The target is the archaeal 30S ribosomal protein S8.

Target sequence: MDILSDALNIIRVHKNAGKSECRVHSNKITGEVLKIMQREGYIGQFEQVTEGPSVYFVVKDIGPINDCGTIKPRAPLKAVDVSKAEEQYLPSKDFGVLIITTPKGIVTNKEIKDLKSGGRLVAFIY

Starting minibinder: DDETYEDLKLFVELIVEEDVEENGDGGIDDIEGDIEEEVLEMARENGVPPDEVREVFREVLREYRYRRRLLEQQ

Predicted starting complex, target first:
Amino acid sequence: MDILSDALNIIRVHKNAGKSECRVHSNKITGEVLKIMQREGYIGQFEQVTEGPSVYFVVKDIGPINDCGTIKPRAPLKAVDVSKAEEQYLPSKDFGVLIITTPKGIVTNKEIKDLKSGGRLVAFIY
Amino acid sequence: DDETYEDLKLFVELIVEEDVEENGDGGIDDIEGDIEEEVLEMARENGVPPDEVREVFREVLREYRYRRRLLEQQ
């Protein structure tokens, strides 16, 4: 069971249903992805809450998301191939974001161009 | 540099998860060396010292094997 995949699906379904708030299960990768989504304007605030044995993120103000999801398999991505990945997963070159894991953190497709490093594709949001 | 360690650990965890799933009927033991080589190569490209990578890799493997043992005893 993949917590990040479930989280992005919950956000997408709630957005499509016209809901502004949702709860998703907490883990490290999901938290890092939510930080990027907030930074890029796809969601508003989120906070971590504990209810019994479970830890959740409460996501508020689900914003203008057309689609989002995880990329499986988490394919290796070389810095030189970032533009090809943008064409494959995003509607256009400058619309949306790719989430990429690197040894120095979770970054976007724009940020990885500055790092001149590779990583693995994790998710898309547009 | 606690943040740096956690970033590297998350990276290694995600690679281990993905590569083991892709290995199908095999387990982590069959591909451990291949995964370590992959992680070292990617980390080197990012300027991460190999000793730090090996330390993180050992920790991630230990945690992965522990969780697998618990699932197998259900």

Every structure and binding outcome described here is computed rather than measured.

What happens if the binder takes D7E, F11W and E17P together? All sit in its first helix, where D7 touches target K104 and G105, F11 rests on target T101, T102 and P103, and E17 forms a salt bridge with target R74. Predicted affinity decreases sharply, and the mutant cannot be placed reliably. Proline may disrupt the helix, though the changes are not tested separately.

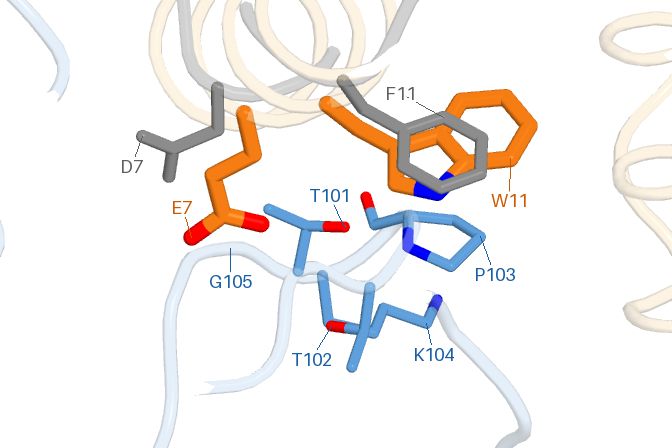
F11W and D7E beside target T101 to G105, with old side chains gray, new ones orange and target residues blue. In every panel, a dashed line is a polar contact in that particular model; the discussion ignores those that don't recur across predictions.

How does L14Q fare, replacing a first-helix leucine that lies against target I29 and T101? It is a poorer predicted binder. Glutamine keeps I29 and hydrogen-bonds to target R74, but loses T101. Binder E17 and E18 also lose their salt bridges to R74, which may outweigh a new one between binder E6 and target K28.

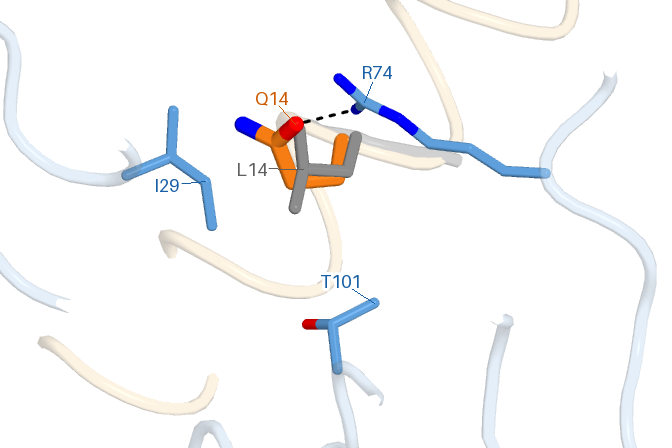
L14Q with target I29, R74 and T101.

What about E6L, at a first-helix position that only grazes target K28? The modelled interface deteriorates. Leucine finds no lasting partner, and the lost negative charge may have complemented that lysine.

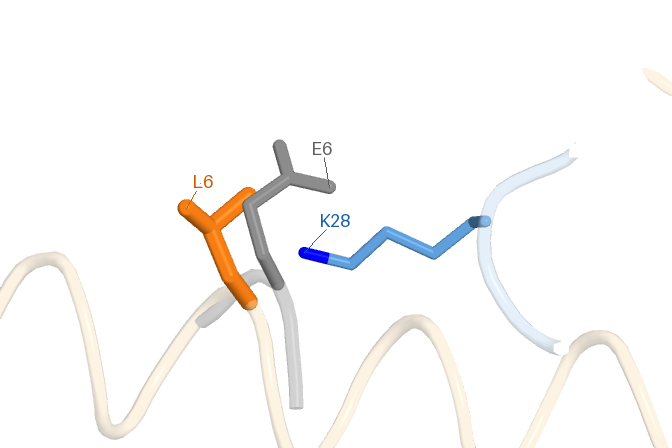
E6L near target K28.

What comes of combining E6P, L10Y and N46D? Binder E6 is near target K28, while L10 nestles against target K28, I29 and I106. In the second helix, N46 touches target P103 and hydrogen-bonds with K104 and S117. The mutant is predicted to bind far worse, with no dependable placement. A helical proline or a crowded tyrosine could be responsible.

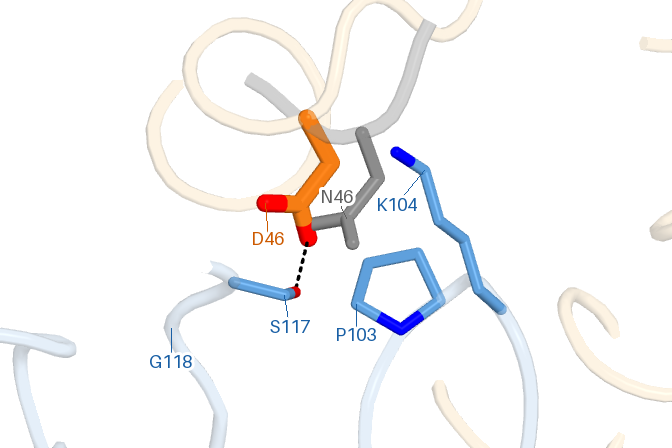
N46D with target P103, K104, S117 and G118.

What does F11L do, removing the ring that covers target T101 to P103? Predicted affinity decreases. Leucine reaches the same residues, but binder L10 loses target K28, while binder M42 and N46 gain target P103 and K104, respectively. The smaller side chain may alter how the helices sit.

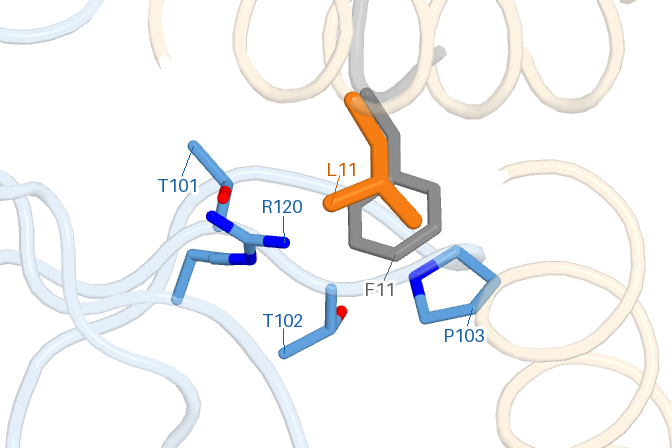
F11L with target T101, T102, P103 and R120.

And I15V, which trims a first-helix residue lying against target R120? This mutant is a better predicted binder and replaces the starting design as the template for further changes. Valine still touches R120, so the contacts do not explain the gain.

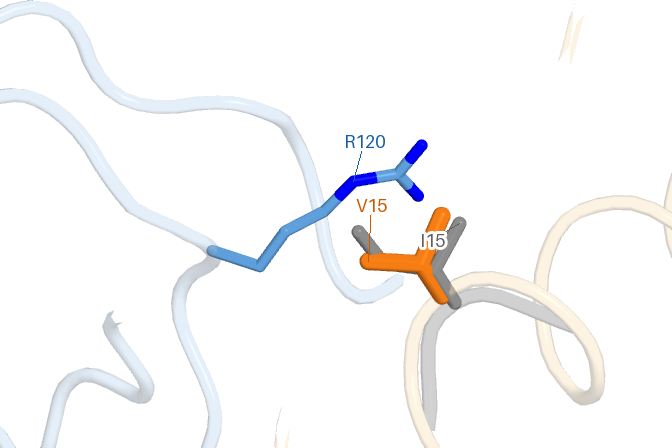
I15V beside target R120.

How does F11L, again over target T101 to P103, behave with V15 in place? It is far inferior by the score, and its position on the target becomes uncertain. Leucine has now fallen short in both backgrounds, suggesting that this patch prefers the broad aromatic ring.

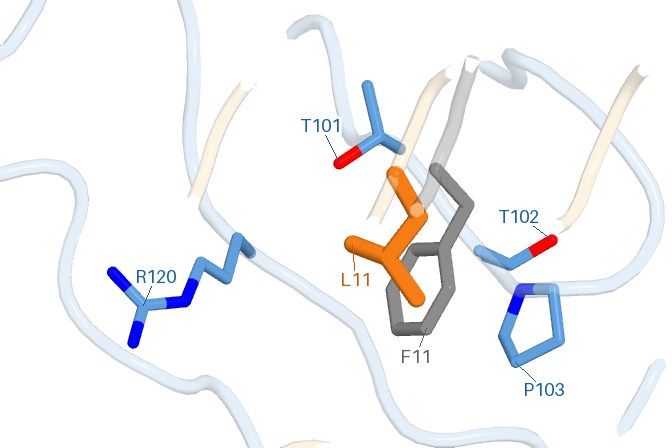
F11L near target T101 to P103 and R120.

What if E17G, E38L and E45K arrive together? Binder E17 pairs with target R74; in the second helix, E38 pairs with target R120 and E45 skims target S117 and G118. Predicted affinity decreases steeply, and no convincing complex emerges. Removing acidic partners of the target's arginines is a plausible cause, as is glycine loosening the helix.

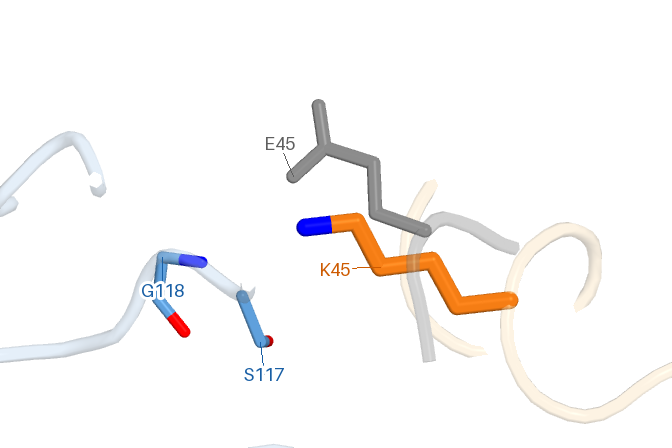
E45K with target S117 and G118.

What does E38M alone do at the salt bridge to target R120? The mutant is a much poorer predicted binder, without a trustworthy binding orientation. Methionine is similarly long but uncharged, so the charge probably matters.

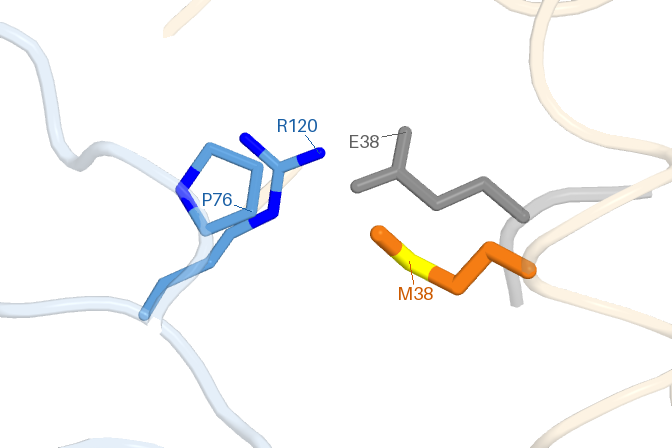
E38M with target P76 and R120.

How does the V15 template respond to L14Q, at the contact with target I29 and T101? The modelled interface deteriorates badly. Glutamine again trades T101 for a hydrogen bond to target R74, and binder L10 loses target I106. The polar contact seems a poor substitute for hydrophobic packing.

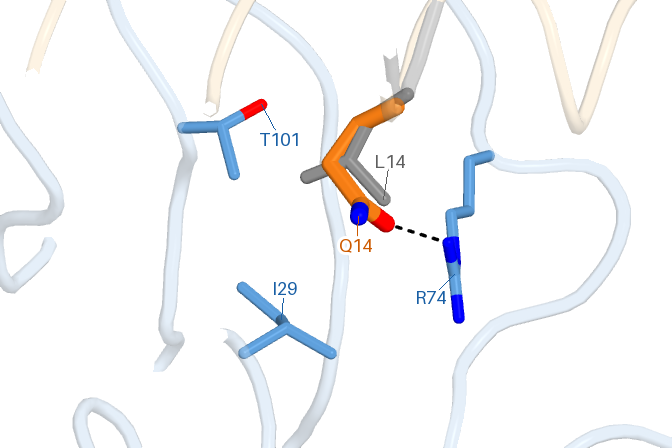
L14Q among target I29, R74 and T101.

What follows from L8D, L14V and E45K? Binder L8 touches target P103, L14 meets target I29 and T101, and E45 brushes target S117 and G118. This combination is predicted to bind much worse and has no reliable placement. Charging one leucine position and shortening another may erode the hydrophobic face.

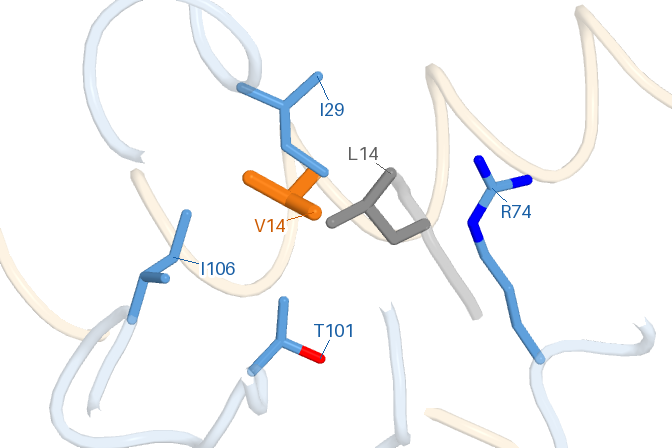
L14V with target I29, R74, T101 and I106.

How about F11L with N46Q and V48F? Binder F11 covers target T101 to P103, N46 hydrogen-bonds with target K104 and S117, and V48, in a loop, just reaches target P103 and K104. The result is far inferior by the score. L11 keeps its partners, F48 leans on P103 and K104, and Q46 touches P103, K104 and S117 without the hydrogen bonds. F11L alone is already costly and could account for the drop.

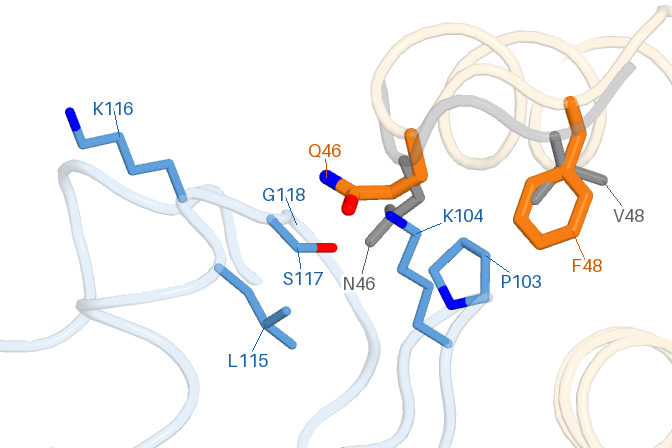
N46Q and V48F with target P103, K104 and L115 to G118.

Where do L10I, M42H and A43L lead? Binder L10 contacts target K28, I29 and I106, while second-helix M42 and A43 meet target G119 and P103, respectively. Predicted affinity decreases greatly, leaving the binding geometry unclear. Leucine may be too big for alanine's space, but no single change can be blamed.

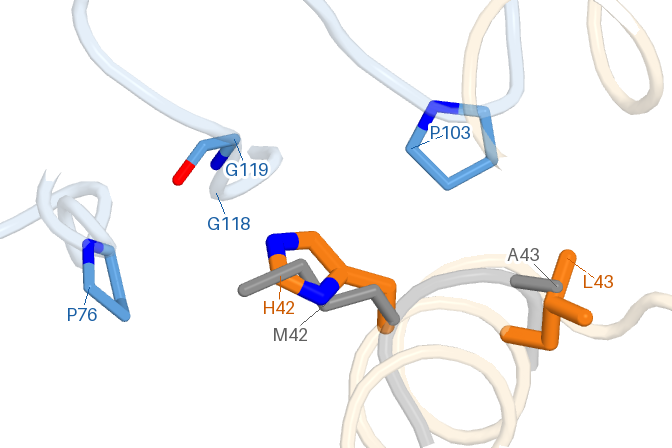
M42H and A43L with target P76, P103, G118 and G119.

What is the effect of N46Y, where asparagine touches target P103 and K104 and hydrogen-bonds with K104 and S117? The modelled interface improves, and Y46 joins V15 in the template. Tyrosine spreads across target T102, P103, K104, L115, S117 and G118, hydrogen-bonding to the backbone of S117 and G118. Binder L14 also gains a backbone hydrogen bond to target R74. The ring likely fills space between the target's loops while still offering a polar group.

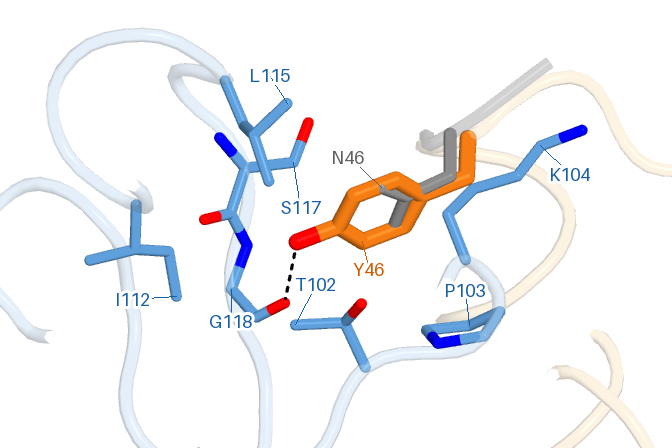
N46Y among target T102 to K104, L115, S117 and G118.

How do L10K, F11I and E18L work together? Binder L10 sits on target K28, I29 and I106, and F11 on target T101 to P103. First-helix E18 pairs with target K72, touches P73 and hydrogen-bonds to the R74 backbone. The mutant is a far poorer predicted binder and cannot be positioned with confidence. It probably mismatches the surface, putting charge on a greasy patch and grease on a charged one.

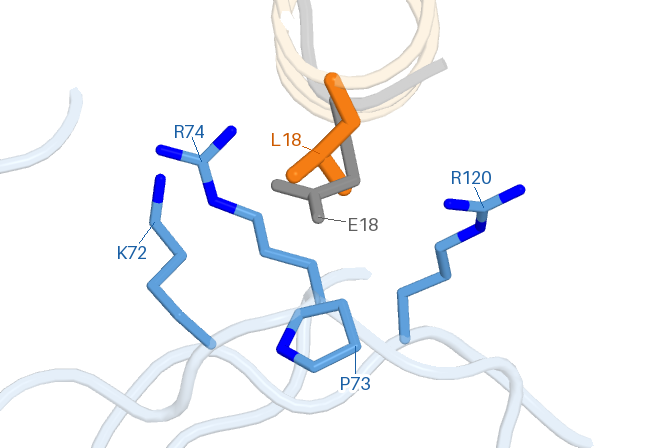
E18L, laid onto the earlier design's pose, with target K72, P73, R74 and R120.

What about E21D, which shortens the first-helix glutamate paired with target K72? Predicted affinity decreases markedly, and the arrangement of the complex is uncertain. The charge is unchanged, so reach may matter, or aspartate may support the helix less well.

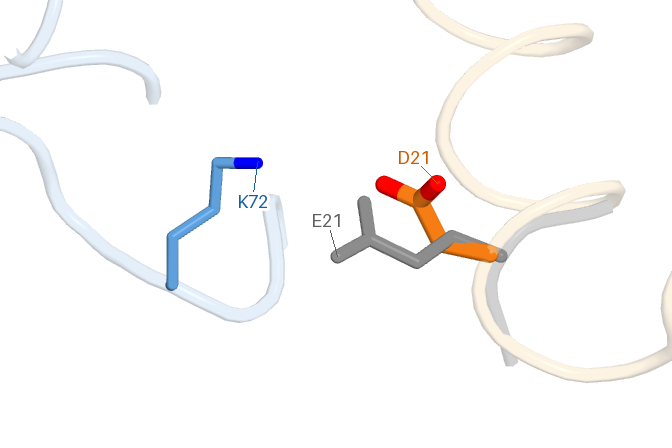
E21D, overlaid on the earlier design's pose, beside target K72.

What happens when D7R reverses the charge next to target K104 and G105? Predicted affinity is about the same, and the template keeps D7. Arginine touches the same residues. Binder E6 gains a salt bridge to target K28 while binder L8 loses a backbone hydrogen bond to target P103, effects that may cancel.

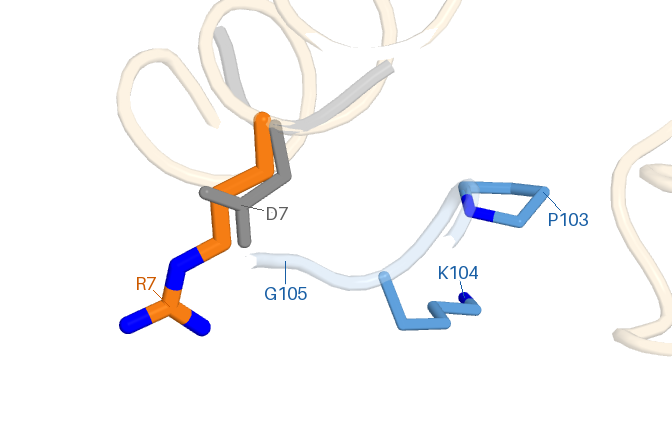
D7R with target P103, K104 and G105.

How does the template take F11T, D19Y and M42F? Binder F11 lies over target T101 to P103, first-helix D19 pairs with target R120, and M42 touches target P103 and G119. The mutant is predicted to bind far worse, with no credible placement. Losing both the F11 ring and an acidic partner for R120 is a likely reason.

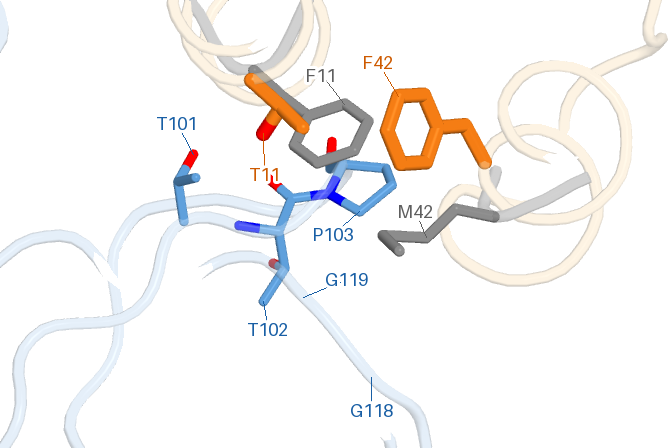
F11T and M42F, laid onto the earlier design's pose, with target T101 to P103, G118 and G119.

And T4D with D7R and V48I? First-helix T4 grazes target K104, D7 touches target K104 and G105, and V48 only brushes target P103 and K104. Predicted affinity increases, and all three changes are kept. I48 now rests against P103 and K104, R7 retains its position's contacts, and D4 has no stable partner. Since D7R alone is neutral, fuller packing by I48 or the added charge of D4 may help, but neither is isolated.

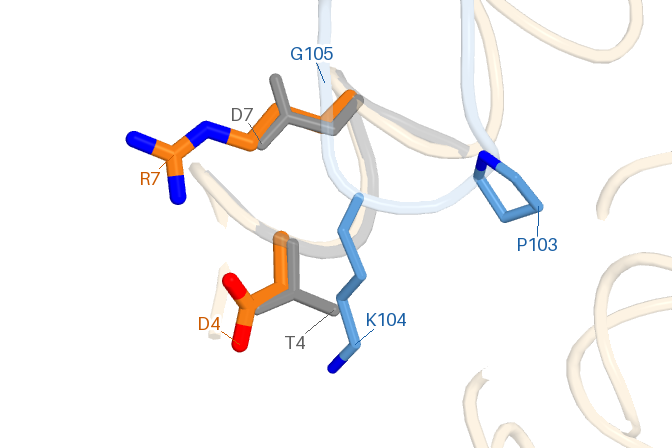
D7R and T4D with target P103, K104 and G105.

This mutant, carrying T4D, D7R, I15V, N46Y and V48I, is the best design overall. It is predicted to bind far better than the start, with a confidently modelled interface.

Final sequence: DDEDYERLKLFVELVVEEDVEENGDGGIDDIEGDIEEEVLEMAREYGIPPDEVREVFREVLREYRYRRRLLEQQ

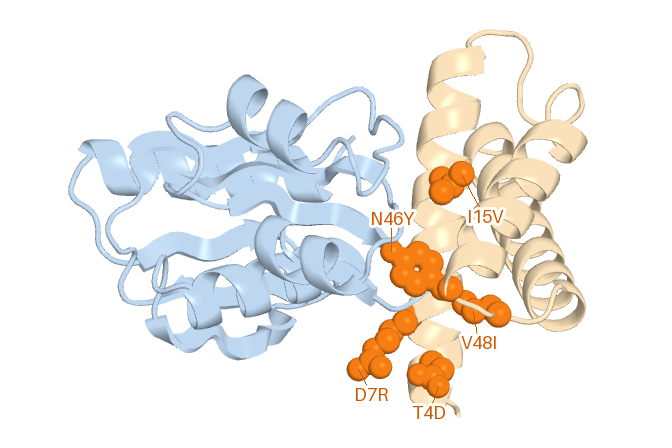
The final complex, with the target pale blue, the binder pale orange and side chains that differ from the start as orange spheres.

Against this target, the predictions favor a hydrophobic face on the binder's first helix: L8 on target P103, L10 and L14 around target I29, and F11 over target T101 to P103. At binder position 15, valine is preferred to isoleucine. Beside this face they favor acidic side chains, with binder E17 meeting target R74, E18 and E21 meeting target K72, and D19 and E38 meeting target R120. In the second helix they favor a tyrosine at 46 that spans the target's P103 and S117 loops, with binder M42, A43 and I48 gathered around P103. Position 7 accepts either aspartate or arginine.

The predictions argue against leucine at binder position 6 or 11, polar glutamine at 14, shorter aspartate at 21 and uncharged methionine at 38. Proline or glycine in the first helix also looks risky, although that evidence comes only from combined changes.